The target is the twitching motility protein PilT from Desulfovibrionaceae, or possibly one domain of it: MVRFVLGGDLPHLANPPFRSAPANGIVEYPLKRRTSLKDALEAIGPPHTEVGALRVEGREVGFGHLLQAGQTIEVIPPEPPVDFTRPTRLKPWAPARPAFLADVNVGGLATQLRVLGFDTFYDNTLTDAEAAQMAEEERRIVLTRDRALLKRSKVVWGRLLRSGETEEQLLETLRFFGLAPPYASFTRCARCNEPLVPVDKKDVLHRLEPKTRKYYEKFTMCPSCGRIYWAGSHYERLGERLRNIAEAFYQS

The starting design is a 64-residue minibinder: NKELLKEVKEAKKEFKEVGAGEDKKLMKQLDKLEKKVKEGGSDYEILILIFSVTISYALWVQDN

Predicted starting complex, target first:
Amino acid sequence: MVRFVLGGDLPHLANPPFRSAPANGIVEYPLKRRTSLKDALEAIGPPHTEVGALRVEGREVGFGHLLQAGQTIEVIPPEPPVDFTRPTRLKPWAPARPAFLADVNVGGLATQLRVLGFDTFYDNTLTDAEAAQMAEEERRIVLTRDRALLKRSKVVWGRLLRSGETEEQLLETLRFFGLAPPYASFTRCARCNEPLVPVDKKDVLHRLEPKTRKYYEKFTMCPSCGRIYWAGSHYERLGERLRNIAEAFYQS
Amino acid sequence: NKELLKEVKEAKKEFKEVGAGEDKKLMKQLDKLEKKVKEGGSDYEILILIFSVTISYALWVQDN
């Protein structure tokens, strides 16, 4: 038998055979063959993306650790904010920037991340295998409500979103990955995920409502779909107030 | 939090002037934000509403 001590909310992610274990987060795993920590943890339930550290009798180990009878394994959830800019013992590569892949079940989150300027891939026609391949090739953080995608070996960075509400998913993502304001709003097309390009007002004037022409001077456009974007001064000031409140919230 | 309340009121005025006042979802979110700021709502509630307003405005812009 190998004892797993699941920290935080990880016991709620356990599969049914192990979910009947005591509510204290202790799981007894029967060691019947040569088994890696990764294989045992996947059988228990939590996706590897939901693990911040693994300790065997006080010593940190990787997912390749071979289990031995009588061991106690501490499974420690990540502590927000998670530093995705550097590889870790558990994560062999790091994104160069906060780039995401949003699974089909969080399409609204993808839109909101794009509005805040984050490169967020979303394509509801991909299989889980195709999505995992994309996430590895482009070094994207996978955001989803389902465990299956996160359990794929090609998915190194990810988050199992706990809320079903899009705005709560956004705040969860921003807090978890330490993405503090100011955000780069109006720099990326919410529909196409393309960077917006500046356009001269005179070149789009015929497309603007009279009130918009009068009130705003700076415009950007999506080069793919042609949508025009502009920001208001009071919109920008709301963003500045966001900074103070977000800093306090991230520390709680 | 007088400064945040001022910014919310000014944003409502701007949005109405430029036609965003026709977006009922956006304006409802702004009204909720104003109310929560006046009442001294939690940081979590205020953050959610600021993000909601921010996103709804940006989506209104892209569609108009």
């Amino acid at each position: 038998m190998v004892r797993f001590v699941l920290g935080g909310d990880l016991p709620h992610l356990a599969n049914p055979p192990f979910r009947s274990a005591p509510a204290n987060g202790i799981v007894e795993y029967p060691l019947k063959r040569r088994t890696s920590l990764k294989d045992a943890l996947e059988a228990i339930g939590p996706p590897h993306t939901e693990v911040g550290a693994l300790r065997v009798e006080g010593r940190e180990v990787g997912f390749g650790h071979l289990l031995q009878a009588g061991q106690t394994i501490e499974v420690i959830p990540p502590e927000p904010p998670v530093d995705f800019t550097r590889p870790t013992r558990l994560k062999p590569w790091a994104p160069a920037r906060p780039a995401f892949l949003a699974d089909v079940n969080v399409g609204g989150l993808a839109t909101q991340l794009r509005v805040l300027g984050f490169d967020t891939f979303y394509d509801n026609t991909l299989t889980d295998a195709e999505a995992a391949q994309m996430a590895e090739e482009e070094r994207r953080i996978v955001l989803t409500r389902d465990r299956a995608l996160l359990k794929r070996s090609k998915v190194v960075w990810g988050r199992l979103l706990r809320s079903g509400e899009t705005e709560e998913q956004l705040l969860e993502t921003l807090r978890f990955f330490g993405l503090a304001p100011p955000y780069a709003s109006f720099t990326r097309c919410a529909r196409c995920n393309e960077p917006l390009v500046p356009v001269d007002k005179k070149d789009v004037l015929h497309r603007l409502e009279p009130k918009t022409r009068k009130y705003y001077e700076k415009f950007t456009m999506c080069p793919s779909c042609g949508r025009i974007y502009w920001a208001g001064s009071h919109y920008e000031r709301l963003g500045e107030r966001l900074r103070n409140i977000a800093e306090a919230f991230y520390q709680s | 939090n007088k400064e945040l309340l001022k910014e919310v009121k000014e944003a409502k005025k701007e949005f109405k002037e430029v036609g965003a006042g026709e977006d009922k979802k956006l304006m409802k979110q702004l009204d909720k934000l104003e109310k929560k700021v006046k009442e001294g709502g939690s940081d979590y509630e205020i953050l959610i509403l600021i993000f909601s307003v921010t996103i709804s405005y940006a989506l209104w812009v892209q569609d108009n």

The site is a hydrophobic stretch of target helices, including L171, L242, I245 and F249, bordered by R237 and R241 and by a strand bearing R227 and Y229. The binder lays its third helix along it, with the first helix alongside. Residues numbered up to 64 below are the binder's, and those above 100 are the target's. All structures and binding effects are computed, and none has been checked by experiment. The best design so far, initially the starting one, is called the template.

Q: E7 lies against R237, I46 grazes I245, and I48 meets E167, E168 and L171. What does E7→A/I46→V/I48→L do?

A: It comes out behind in the prediction. V46 and L48 keep the old partners, while A7 leaves R237 and only brushes L238. Losing an acid near arginine may be the cost, though no substitution is tested alone.

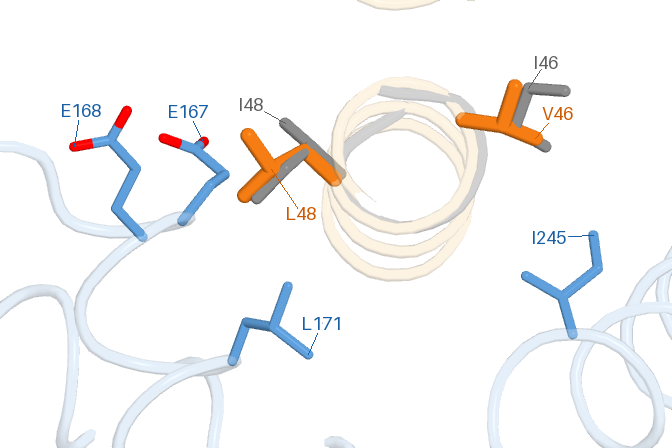
I48→L and I46→V near E167, E168, L171 and I245, with old side chains gray, new ones orange and target residues blue. Only one of the repeated predictions is pictured each time, with dashes for its possible hydrogen bonds; the text goes by what most predictions agree on, which may be fewer bonds.

Q: Y57 touches F186 and Y235 and hydrogen-bonds to Y216. V61 rests on Y229 and W230, and Q62 meets R227 and hydrogen-bonds to Y229. How does Y57→I/V61→L/Q62→W fare?

A: Predicted affinity falls sharply. L61 and W62 find new partners, but I57 hardly reaches F186, and the hydrogen bonds to Y216 and Y229 disappear. F51 and T54 also lose contacts, suggesting that the helix seats less well.

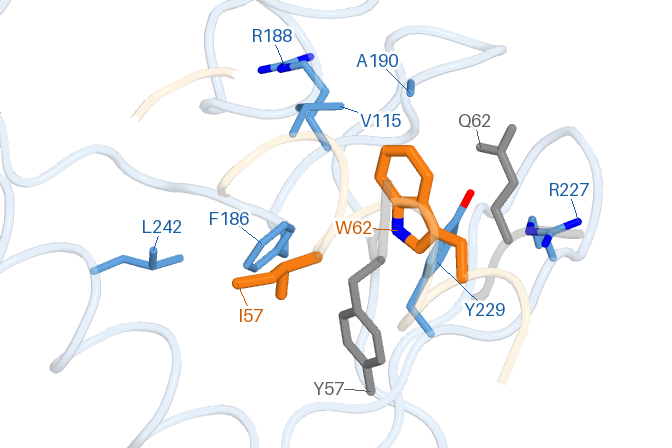
Q62→W and Y57→I with F186, A190, R227 and Y229.

Q: What about V61→I alone, beside Y229 and W230?

A: Computed binding goes down. I61 keeps both aromatic neighbors, but elsewhere F51 loses L242 and the first helix's contacts rearrange. The extra bulk may nudge the binder out of place.

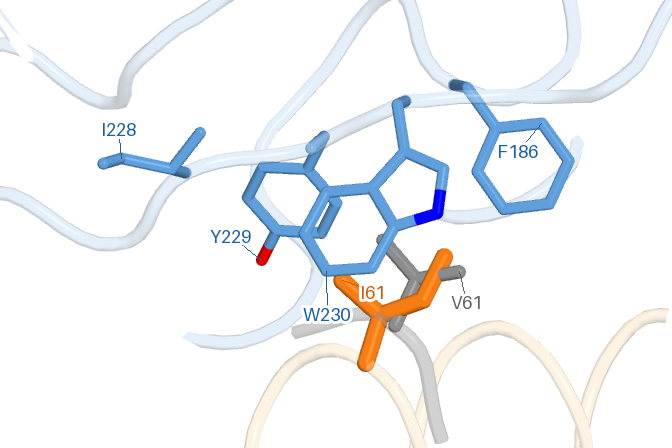
V61→I beside Y229 and W230.

Q: I50 touches L242, Q62 lies by R227 and Y229, and D63 forms a salt bridge with R227. What follows from I50→V/Q62→M/D63→Y?

A: The set is predicted to be deleterious. V50 still reaches L242, M62 trades the Y229 hydrogen bond for a backbone one to R227, and Y63 replaces the salt bridge with a hydrogen bond to R191. These exchanges do not single out a cause.

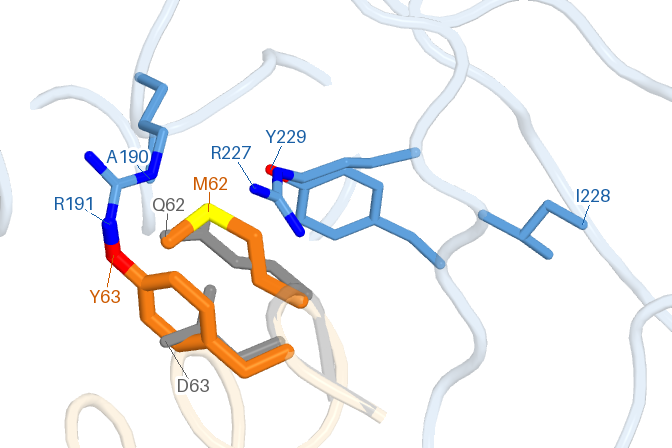
Q62→M and D63→Y near R191, R227 and Y229.

Q: E7 sits against R237. What happens when E7→K reverses its charge?

A: The design comes out far behind in the prediction. The binder shifts, K7 lands on I245, and E3 loses its salt bridge with R241. Repulsion from the target's arginines is a likely reason.

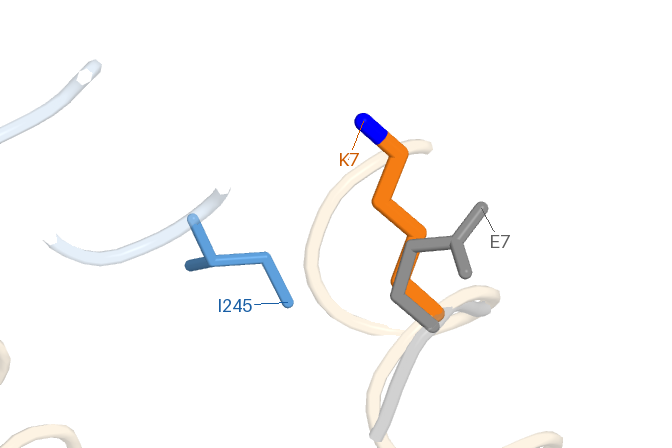
E7→K near I245, with the old binder overlaid on the new pose.

Q: N1 has no lasting target contact, L47 nestles among L171, L242, I245, A246 and F249, and L59 touches T111. What comes of N1→Q/L47→M/L59→H?

A: Computed binding drops steeply. Q1 stays free, M47 loses L242, and H59 only skims T111. Flexible methionine may fill the pocket less well than leucine, but the histidine could also be responsible.

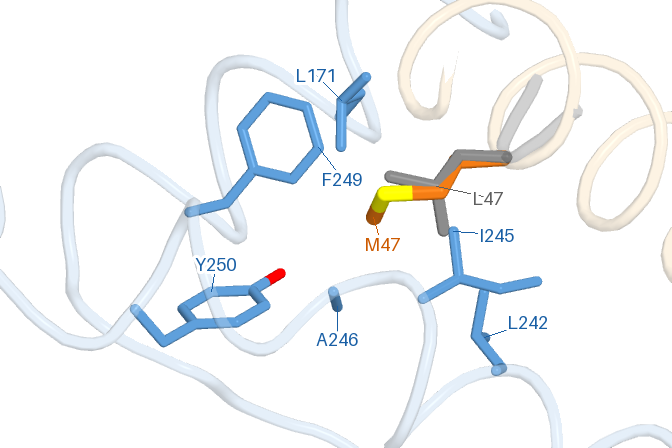
L47→M among L171, L242, I245, A246 and F249.

Q: L4 leans on R241, I46 grazes I245, and L47 occupies its hydrophobic pocket. How does L4→E/I46→L/L47→V turn out?

A: It is predicted to be strongly deleterious. E4 stays against R241 and L46 meets I245 more fully, but V47 no longer reaches L242, A246 or F249. An underfilled pocket is a plausible cause, though the effects are not separated.

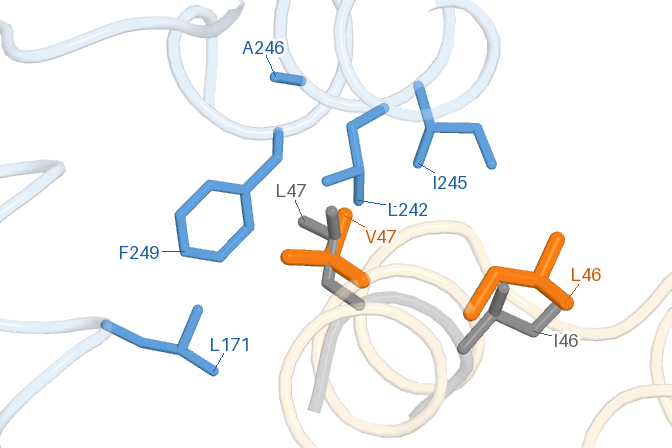
L47→V and I46→L with L171, L242, I245 and F249.

Q: I50 rests against L242. What does I50→L do?

A: Predicted affinity rises, and this design becomes the template. L50 keeps L242, while T54 gains a backbone hydrogen bond to Y235 and L59 reaches V115. Leucine branches farther from the backbone and suits helices better than isoleucine, which may let the helix settle closer.

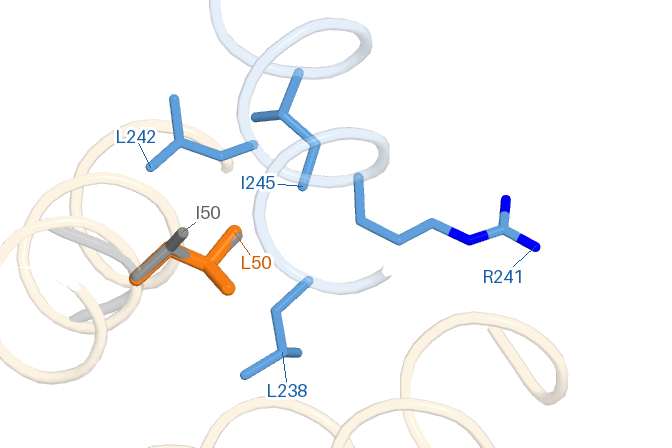
I50→L near L238, R241, L242 and I245.

Q: D63 pairs with R227 near the binder's C-terminus. What is the effect of D63→G?

A: It is predicted to be neutral, so the template keeps D63. Glycine makes no persistent contact, which suggests that the salt bridge adds little, as is common for exposed charges at a helix end.

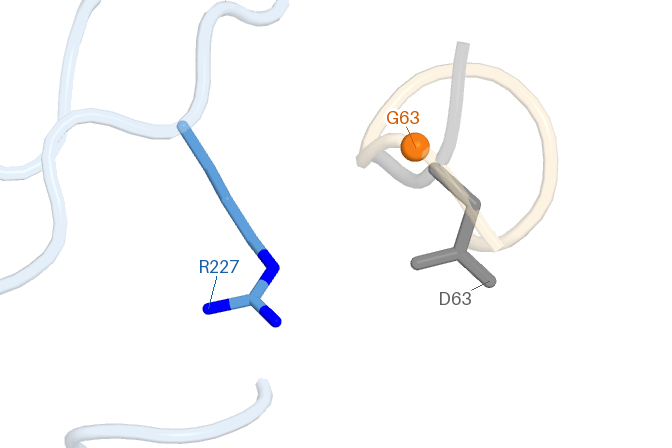
D63→G beside R227.

Q: L47 is surrounded by L171, L242, I245, A246 and F249. What happens with L47→E?

A: Computed binding goes down sharply. The binder adopts a different pose, with E47 forming a salt bridge to R175 and a hydrogen bond to Y250. Burying a charge among nonpolar side chains is costly, which probably drives the move.

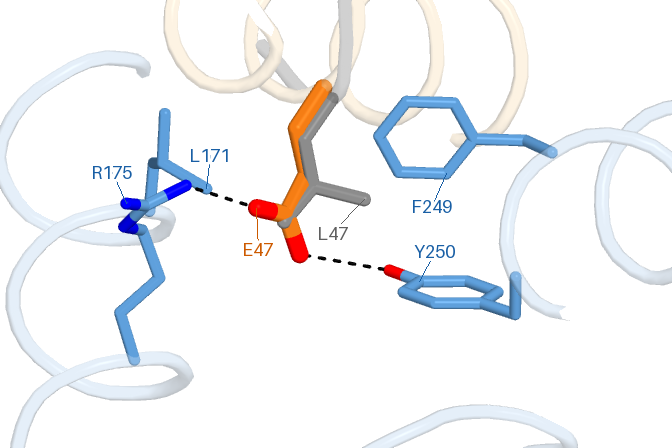
L47→E with L171, R175, F249 and Y250, with the old binder overlaid on the new pose.

Q: Q62 touches R227 and hydrogen-bonds to Y229. How does Q62→H compare?

A: Predicted affinity is about unchanged, and Q62 stays. H62 gives up the Y229 hydrogen bond but adds contact with R191 and a backbone hydrogen bond to R227, apparently an even trade.

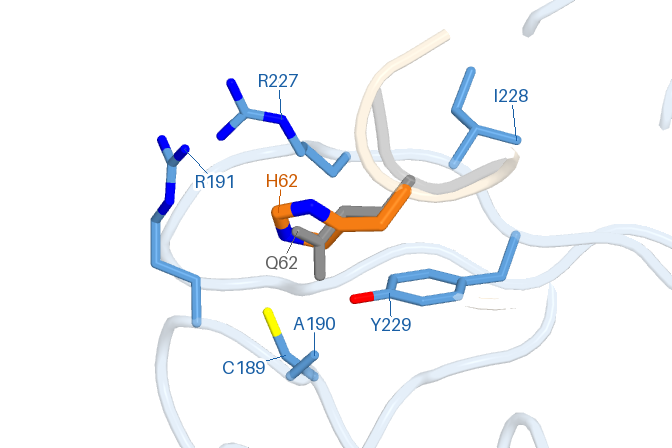
Q62→H among R191, R227 and Y229.

Q: Y44 lies across L171 and F249. What does Y44→E bring?

A: Predicted affinity falls a long way. E44 touches the same residues, while I48 loses E168 and L59 loses V115. A carboxylate is probably a poor replacement for an aromatic ring on this greasy patch, especially with the target's E168 nearby.

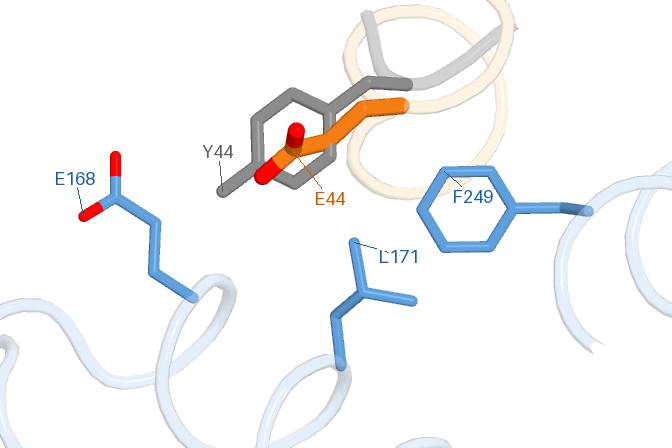
Y44→E with E168, L171 and F249.

Q: E10 touches H234, L47 sits in its pocket, and L59 meets T111 and V115. Where does E10→A/L47→A/L59→Q land?

A: It lands far behind in the prediction. A10 keeps H234, but A47 retains only I245 and F249, and Q59 merely brushes Q112. Neighboring Y44 and I48 lose contacts too. Lost hydrophobic packing at 47, 59 or both is the likely cause.

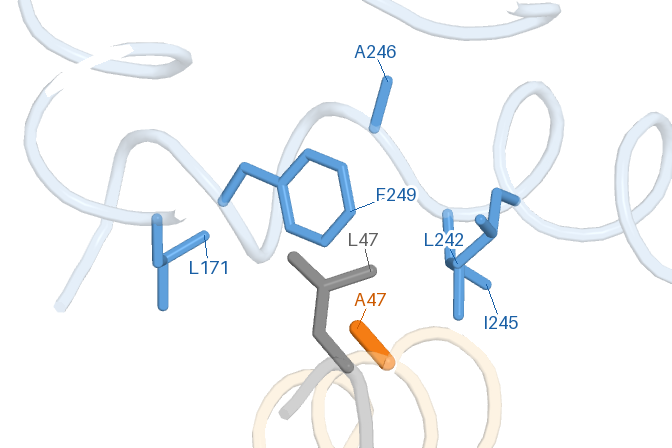
L47→A with L171, L242, I245, A246 and F249.

Q: E3 forms a salt bridge with R241, A58 faces V115 and F186, and W60 skims W230. What results from E3→Y/A58→V/W60→V?

A: Computed binding goes down. Y3 and V60 have no lasting partners, V58 adds Y235, and E14 loses hydrogen bonds to Y216 and the H234 backbone. The lost polar contacts or crowding at 58 could each contribute.

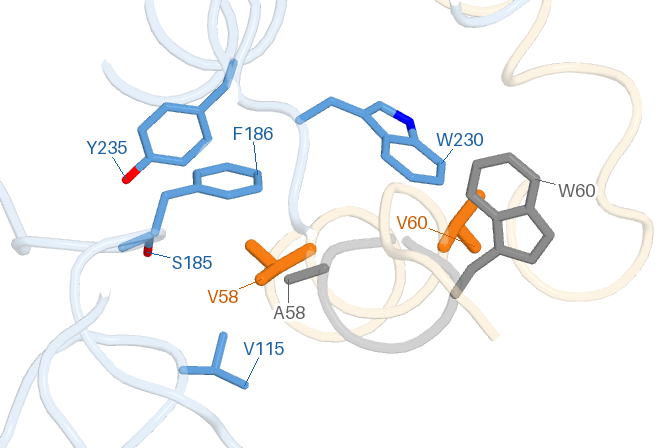
A58→V and W60→V near V115, F186, W230 and Y235.

Q: E10 touches H234, V18 meets Y215 and Y216, and T54 lies against Y235 with a backbone hydrogen bond to it. How does E10→A/V18→A/T54→I fare?

A: It comes out ahead in the prediction and becomes the template. I54 keeps the backbone bond and extends to L238 and L242, A10 keeps H234, and A18 only grazes Y216. E7 gains a salt bridge with R237, while E14 and Y57 lose their hydrogen bonds to Y216. Fuller hydrophobic packing at 54 is a reasonable explanation, but the credit belongs to the substitutions together.

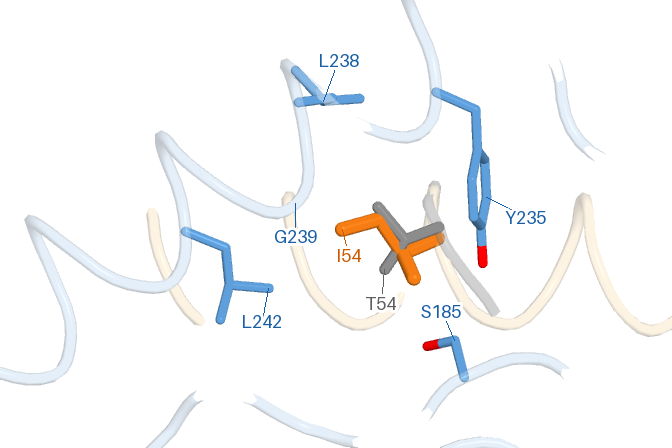
T54→I with Y235, L238 and L242.

The best design overall carries E10→A/V18→A/I50→L/T54→I, and its interface is modeled with confidence: NKELLKEVKAAKKEFKEAGAGEDKKLMKQLDKLEKKVKEGGSDYEILILLFSVIISYALWVQDN

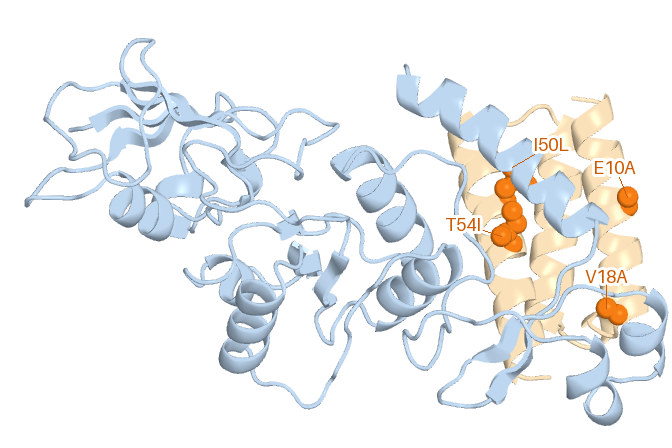
The final complex, with the target pale blue, the binder pale orange and side chains that differ from the start as orange spheres.

The predictions favor a continuous hydrophobic face on the binder's third helix. They prefer tyrosine at 44 over L171 and F249, leucine at 47 by I245, A246 and F249, and leucine at 50 against L238 and L242. Every design that replaces L47 falls far behind, although only glutamate is tested alone. Isoleucine at 54 extends this face as part of a favorable set. F51, never varied, sits among L116, L170, L174 and Y183.

Farther along, the predictions favor valine over larger residues at 61 and, less certainly, keeping Y57, A58 and L59. The tip is more tolerant, accepting histidine at 62 or glycine at 63. On the first helix, they favor glutamate at 7 facing R237 and R241, while E14 hydrogen-bonds to the target's S233–Y235 backbone. The changes they most clearly disfavor are an acid at 44 or 47 and a positive charge at 7.